A phenylalanine in a helix near the C terminus stood out among the aliphatic and charged residues of this site on a phage tail assembly protein from Moraxellaceae. The binder was a nanobody (VHH). All structures and changes in binding described here came from computation, and none was measured.

Target sequence, possibly a single domain: MSNQNQNTANPTHLVAEQLNTHTMIVLKFPIKNGLGETVSELKMRRAKVGDLRTVGQMKNEMEQELALFACLTGLVPEDLDLLDTADYKQIQDTFRKFSE

Starting nanobody: QLQLVESGGGLVQAGGSLRLSCTASGRTGVMGWFRQGPGKEREFVALIIISLGFKYYADSVKGRFTISRDNAKNTLYLQMNSLKSEDTAVYYCAADRRRFSDPFEYKYWGKGTRVTVSS

Numbering runs sequentially along each chain, with no antibody scheme. Every replacement was made in the nanobody, and each mutant was built on and compared with the reference, the best design up to that point.

## Mutant 1: L52V/R99N/F104Q

L52V/R99N/F104Q was predicted to impair binding. Neither this mutant nor the starting nanobody could be placed reliably on the target, so contacts offered no explanation. The starting design remained the reference.

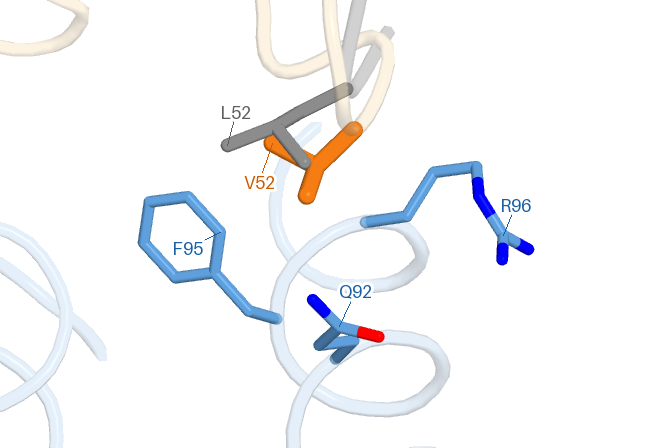
L52V near target Gln92, Phe95 and Arg96, with the old side chain in gray, the new one in orange and target residues in blue. Throughout, dashed lines are the polar contacts of just the one model drawn; only those that persist from model to model count as bonds in the text.

## Mutant 2: L52Y

L52Y was predicted to improve binding greatly and became the reference. A well-defined complex emerged, in which binder Tyr52 hydrogen-bonded to target Glu65 and Gln92 and lay against Phe69, Gln92, Phe95 and Arg96. Tyrosine probably suited this mixed patch by offering a ring to the phenylalanines and a hydroxyl to their polar neighbours, both of which leucine lacks.

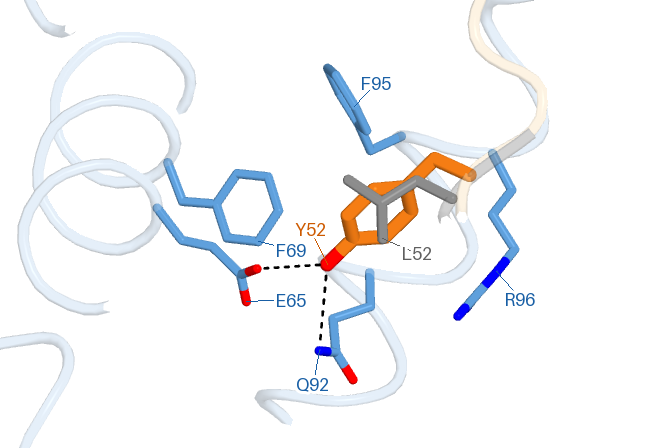
L52Y among target Glu65, Phe69, Gln92, Phe95 and Arg96.

## Mutant 3: Y56G

Y56G was predicted to be neutral and was not kept. Binder Tyr56 had rested on target Lys48 and Val49, whereas glycine only grazed Val49. Other contacts shifted both ways: binder Pro103 left target Val49, for example, while binder Phe44 reached it. These exchanges may have offset the missing ring.

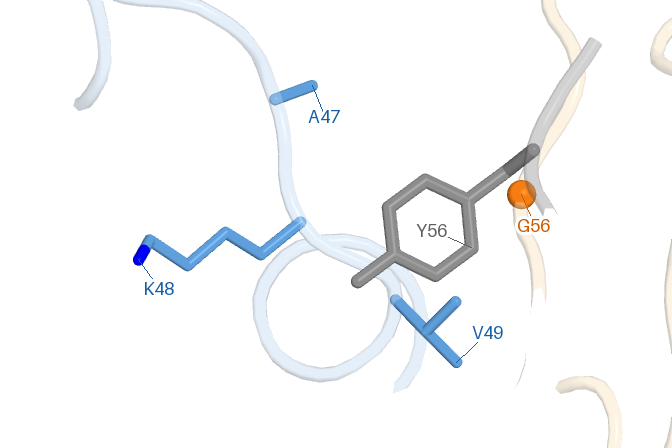
Y56G beside target Ala47, Lys48 and Val49.

## Mutant 4: M31Q/Y52L/F54Y

M31Q/Y52L/F54Y was predicted to be strongly deleterious and was discarded. No reliable complex remained. Binder Met31 had made no steady contact, and Phe54 had lain against target Ala47, Phe95 and Phe98. The return to leucine at binder position 52 was the likeliest cause, since it undid the earlier gain.

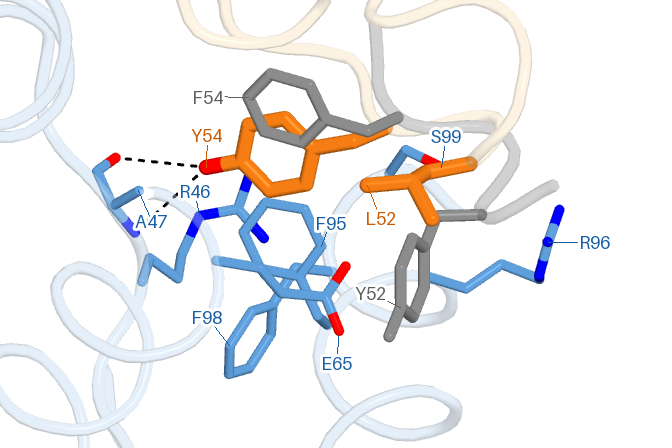
F54Y and Y52L with target Ala47, Glu65, Phe95 and Phe98.

## Mutant 5: F104D

F104D was predicted to impair binding severely, so the binder kept Phe104. Its ring had leaned on target Arg53, and with aspartate the nanobody had no dependable placement. Although a carboxylate can pair with arginine, this spot apparently needed a broad nonpolar surface more than an opposite charge.

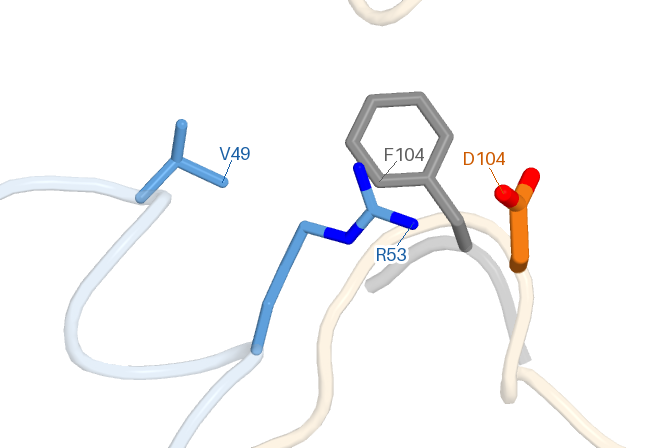
F104D, overlaid on the reference pose, near target Val49 and Arg53.

## Mutant 6: Y52W/S101I/D102L

Y52W/S101I/D102L was predicted to be highly deleterious and was dropped. The binding arrangement became uncertain. Tryptophan is bulkier than binder Tyr52 and lacks its hydroxyl, and leucine could not reproduce binder Asp102's salt bridge to target Arg53 or hydrogen bond to Gln57. Binder Ser101 had only brushed the target. Any of the replacements could have contributed.

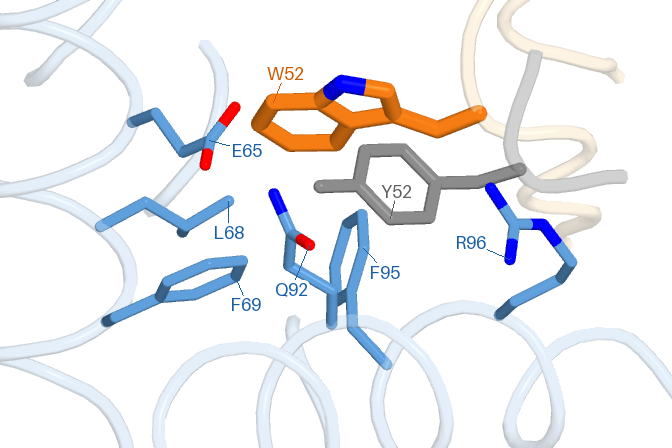
Y52W with target Glu65, Leu68, Phe69, Gln92 and Phe95.

## Mutant 7: S51K/F54Y/S101A

S51K/F54Y/S101A was predicted to be beneficial, and all three replacements entered the reference. Binder Tyr54 preserved the ring contacts with target Ala47, Phe95 and Phe98, and traded a backbone hydrogen bond to target Ser99 for a bond to the Ala47 backbone. Binder positions 51 and 101 stayed peripheral, while binder Phe44 took over from Pro103 against target Val49. The new hydroxyl may have helped, but it was not tested alone.

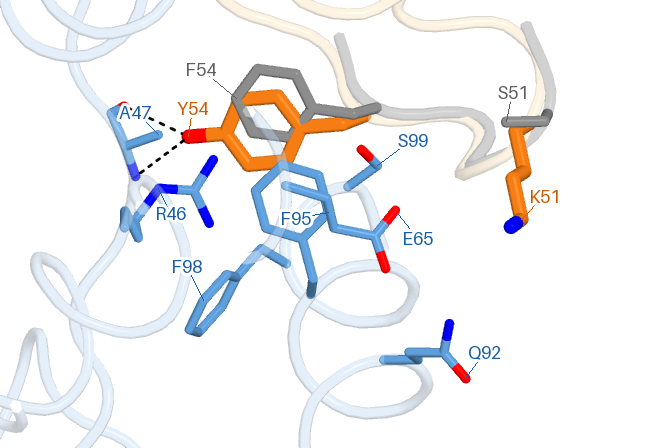
F54Y and S51K with target Ala47, Glu65, Gln92, Phe95 and Phe98.

## Mutant 8: I49N

I49N was predicted to impair binding sharply and was rejected. Binder Ile49 had sat against target Phe95, but asparagine found no steady partner, and binder Phe44 lost touch with target Val49. A polar amide was presumably a poor cover for this hydrophobic surface.

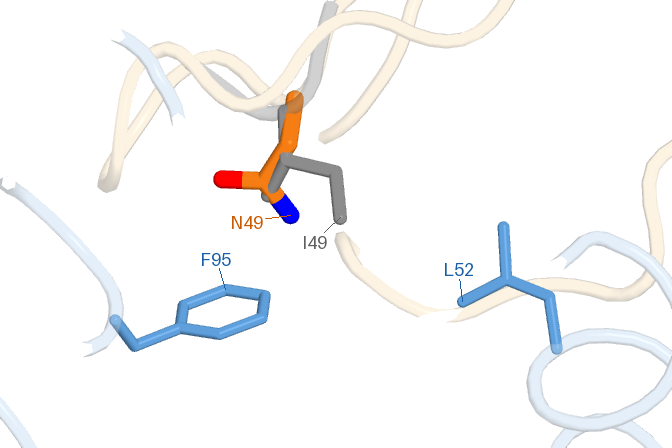
I49N near target Leu52 and Phe95.

## Mutant 9: K55T/Y56T/E105K

K55T/Y56T/E105K, predicted to improve binding, became the reference. Where binder Lys55 had made only glancing contact, Thr55 formed backbone hydrogen bonds to target Arg46 and Ser99 and a side-chain bond to Ser99. Binder Gly53 lost its own bond to that serine. Binder Thr56 gave up the tyrosine's contacts with target Lys48 and Val49, and position 105 remained outside the interface. The new hydrogen bonds were a plausible source of the gain, though the replacements were not separated.

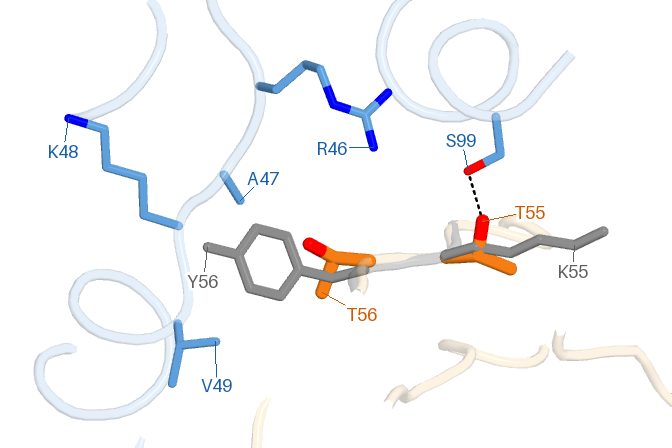
K55T and Y56T alongside target Arg46, Ala47, Lys48, Val49 and Ser99.

## Mutant 10: G53M/D102T/P103Y

For G53M/D102T/P103Y the prediction was strongly deleterious, and the reference stood. The mutant could not be positioned with confidence. Threonine removed the charge that had paired binder Asp102 with target Arg53, and tyrosine replaced the compact binder Pro103 against target Leu52 and Arg53. Methionine also added bulk near target Ser99, so the cause remained unresolved.

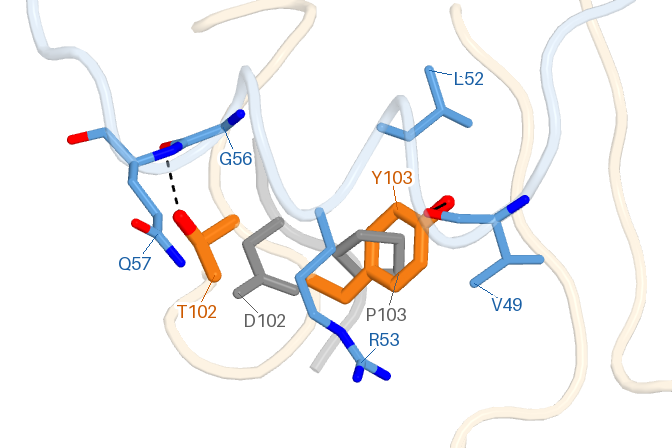
D102T and P103Y with target Leu52, Arg53, Gly56 and Gln57.

## Mutant 11: Y52G/R99G/F100A

Y52G/R99G/F100A was predicted to impair binding heavily and was set aside. It stripped away binder Tyr52, the salt bridge from binder Arg99 to target Glu61, and the ring of binder Phe100, which had touched target Gln64, Glu65, Leu68 and Phe95. No convincing complex was found, probably because so much contact surface had gone.

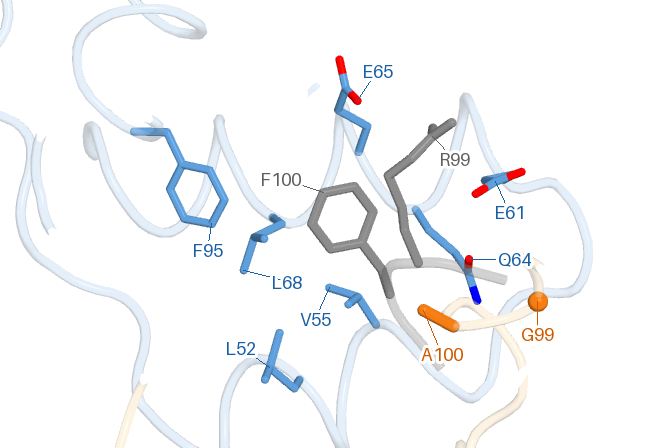
F100A and R99G, overlaid on the reference pose, with target Glu61, Gln64, Leu68 and Phe95.

## Mutant 12: T55Y

T55Y was predicted to be deleterious, so binder Thr55 stayed. Tyrosine still hydrogen-bonded to target Ser99 and rested against it, but the backbone bond to target Arg46 disappeared, as did binder Tyr52's contact with target Phe69. The larger side chain may have nudged the loop out of position.

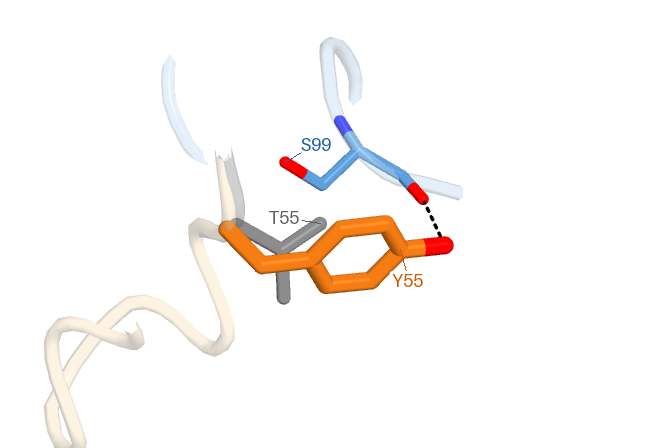
T55Y next to target Ser99.

## Mutant 13: L47D/T55V/R99K

L47D/T55V/R99K was predicted to impair binding and was not retained. Binder Asp47 scarcely reached target Leu52, which the leucine had covered. Binder Val55 kept only the backbone bond to target Ser99, and binder Lys99 touched target Glu61 without the salt bridge. Binder Phe100 also left target Phe95. New polar contacts, including a salt bridge from binder Lys51 to target Glu65, evidently did not make up for the combined losses.

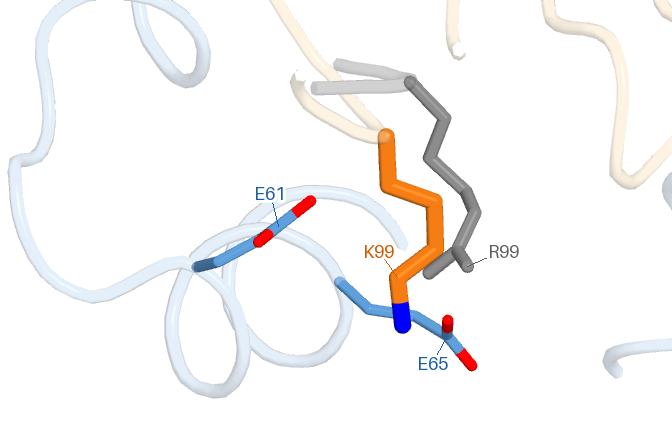
R99K near target Glu61 and Glu65.

## Mutant 14: R98E

The prediction for R98E was neutral, leaving the reference unchanged. Binder Arg98 had hydrogen-bonded to the backbone of target Met58, and glutamate bonded to target Gln64 instead. Tolerance of a charge reversal suggested that charge mattered little here.

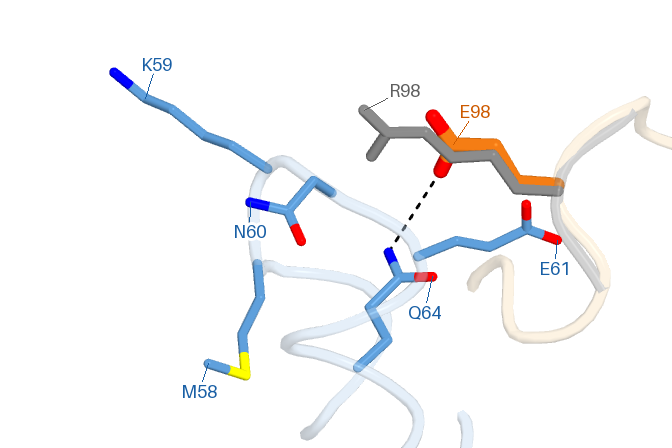
R98E with target Met58, Lys59, Glu61 and Gln64.

## Mutant 15: Y52R/R98D/P103V

Y52R/R98D/P103V was predicted to be severely deleterious and went no further. The nanobody lost its defined placement. Arginine in place of binder Tyr52 would have put a positive charge beside target Arg96, and valine may have disturbed binder Pro103's fit against target Leu52 and Arg53. R98D seemed less suspect, since glutamate had been tolerated there.

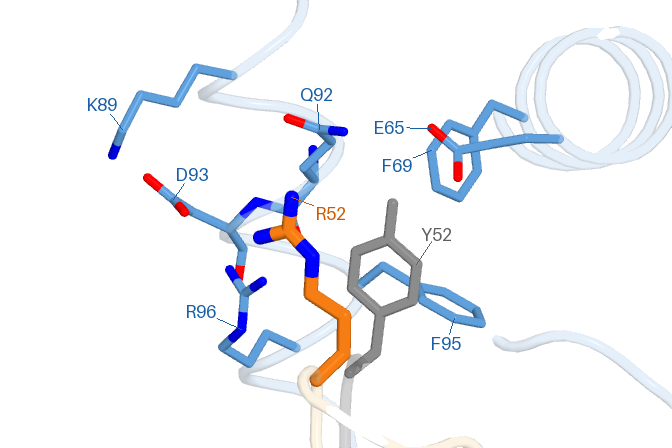
Y52R, overlaid on the reference pose, among target Glu65, Phe69, Gln92, Phe95 and Arg96.

## Mutant 16: K51S/Y52L/R98I

K51S/Y52L/R98I was predicted to impair binding greatly and was discarded. As before, a design with leucine at binder position 52 gave no trustworthy complex. Binder Lys51 had hardly touched the target and Arg98 had been replaceable, so losing the tyrosine's ring and hydrogen bonds was the most plausible explanation.

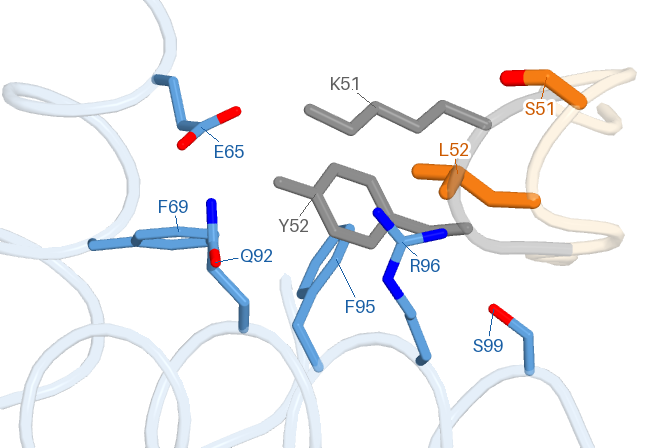
Y52L and K51S with target Glu65, Phe69, Gln92, Phe95 and Arg96.

## Mutant 17: F100S

F100S was predicted to be strongly deleterious, and the binder kept Phe100. The complex remained defined, but serine reached only target Gln64, giving up Glu65, Leu68 and Phe95. Hydrogen bonds to target Ser99 also rearranged. The large ring probably filled a space between target helices that serine could not span.

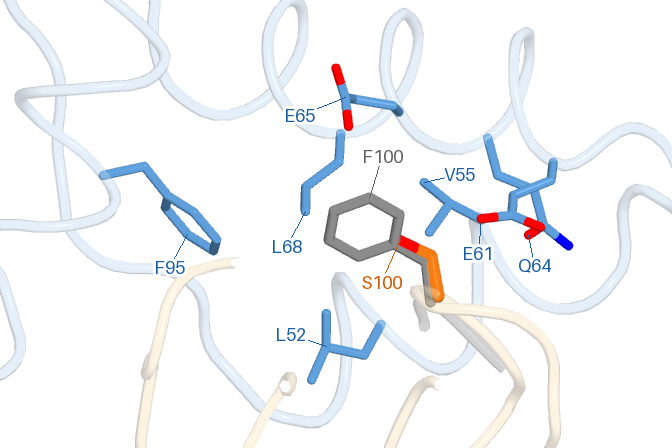
F100S among target Gln64, Glu65, Leu68 and Phe95.

## Mutant 18: G53T/R98Y/R99N

G53T/R98Y/R99N was predicted to be neutral and was not adopted. Binder Asn99 exchanged the salt bridge to target Glu61 for a hydrogen bond while keeping the backbone bond, and binder Tyr98 settled against the same glutamate. Target Ser99 gained a backbone bond from binder Thr53 but lost the side-chain bond from Thr55. Gains and losses may have cancelled.

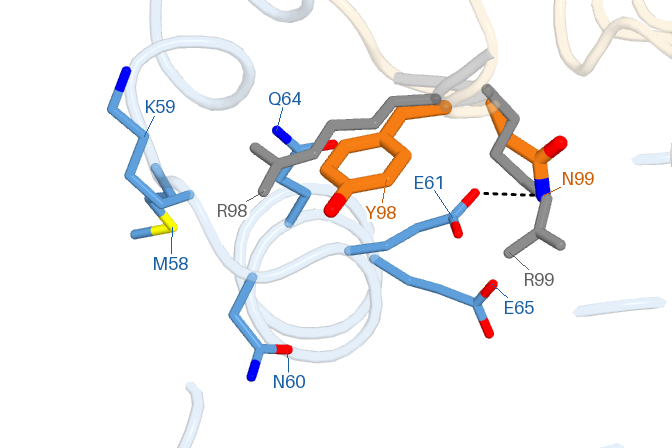
R98Y and R99N with target Met58, Lys59, Glu61 and Gln64.

## The final design and what the target favored

The best design was mutant 9, which carried S51K/L52Y/F54Y/K55T/Y56T/S101A/E105K and was predicted to bind far better than the starting nanobody.

Final sequence: QLQLVESGGGLVQAGGSLRLSCTASGRTGVMGWFRQGPGKEREFVALIIIKYGYTTYADSVKGRFTISRDNAKNTLYLQMNSLKSEDTAVYYCAADRRRFADPFKYKYWGKGTRVTVSS

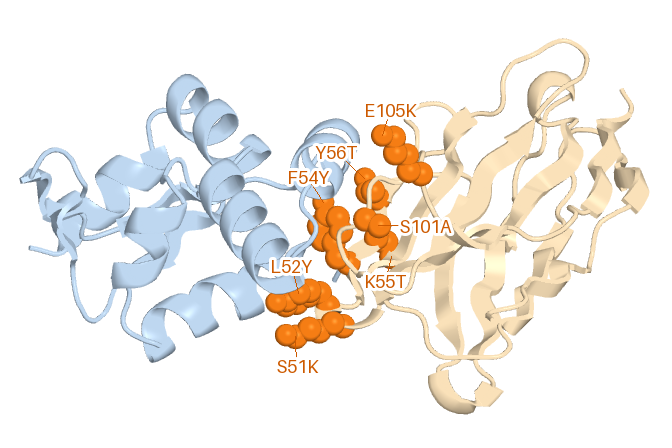
The final complex, with the target in pale blue, the binder in pale orange and side chains that differ from the start as orange spheres.

The predictions favored surrounding target Phe95 with aromatic and aliphatic side chains. Single replacements gave the clearest support to binder Tyr52, whose hydroxyl also reached target Glu65 and Gln92, and to hydrophobic Ile49 and Phe100. Binder Phe104, against target Val49 and Arg53, had similar support. Evidence from combined replacements was less direct for binder Tyr54 beside target Phe98, binder Leu47 and Pro103 on target Leu52, and acidic binder Asp102 opposite target Arg53.

At the edge, the predictions preferred a small, hydroxyl-bearing threonine at binder position 55, near target Arg46 and Ser99. Binder positions 56 and 98 tolerated very different side chains, and the salt bridge from binder Arg99 was dispensable in one combination. The changes to avoid were replacing binder Tyr52, putting small polar or charged residues at positions 49, 100 or 104, and adding bulk at position 55.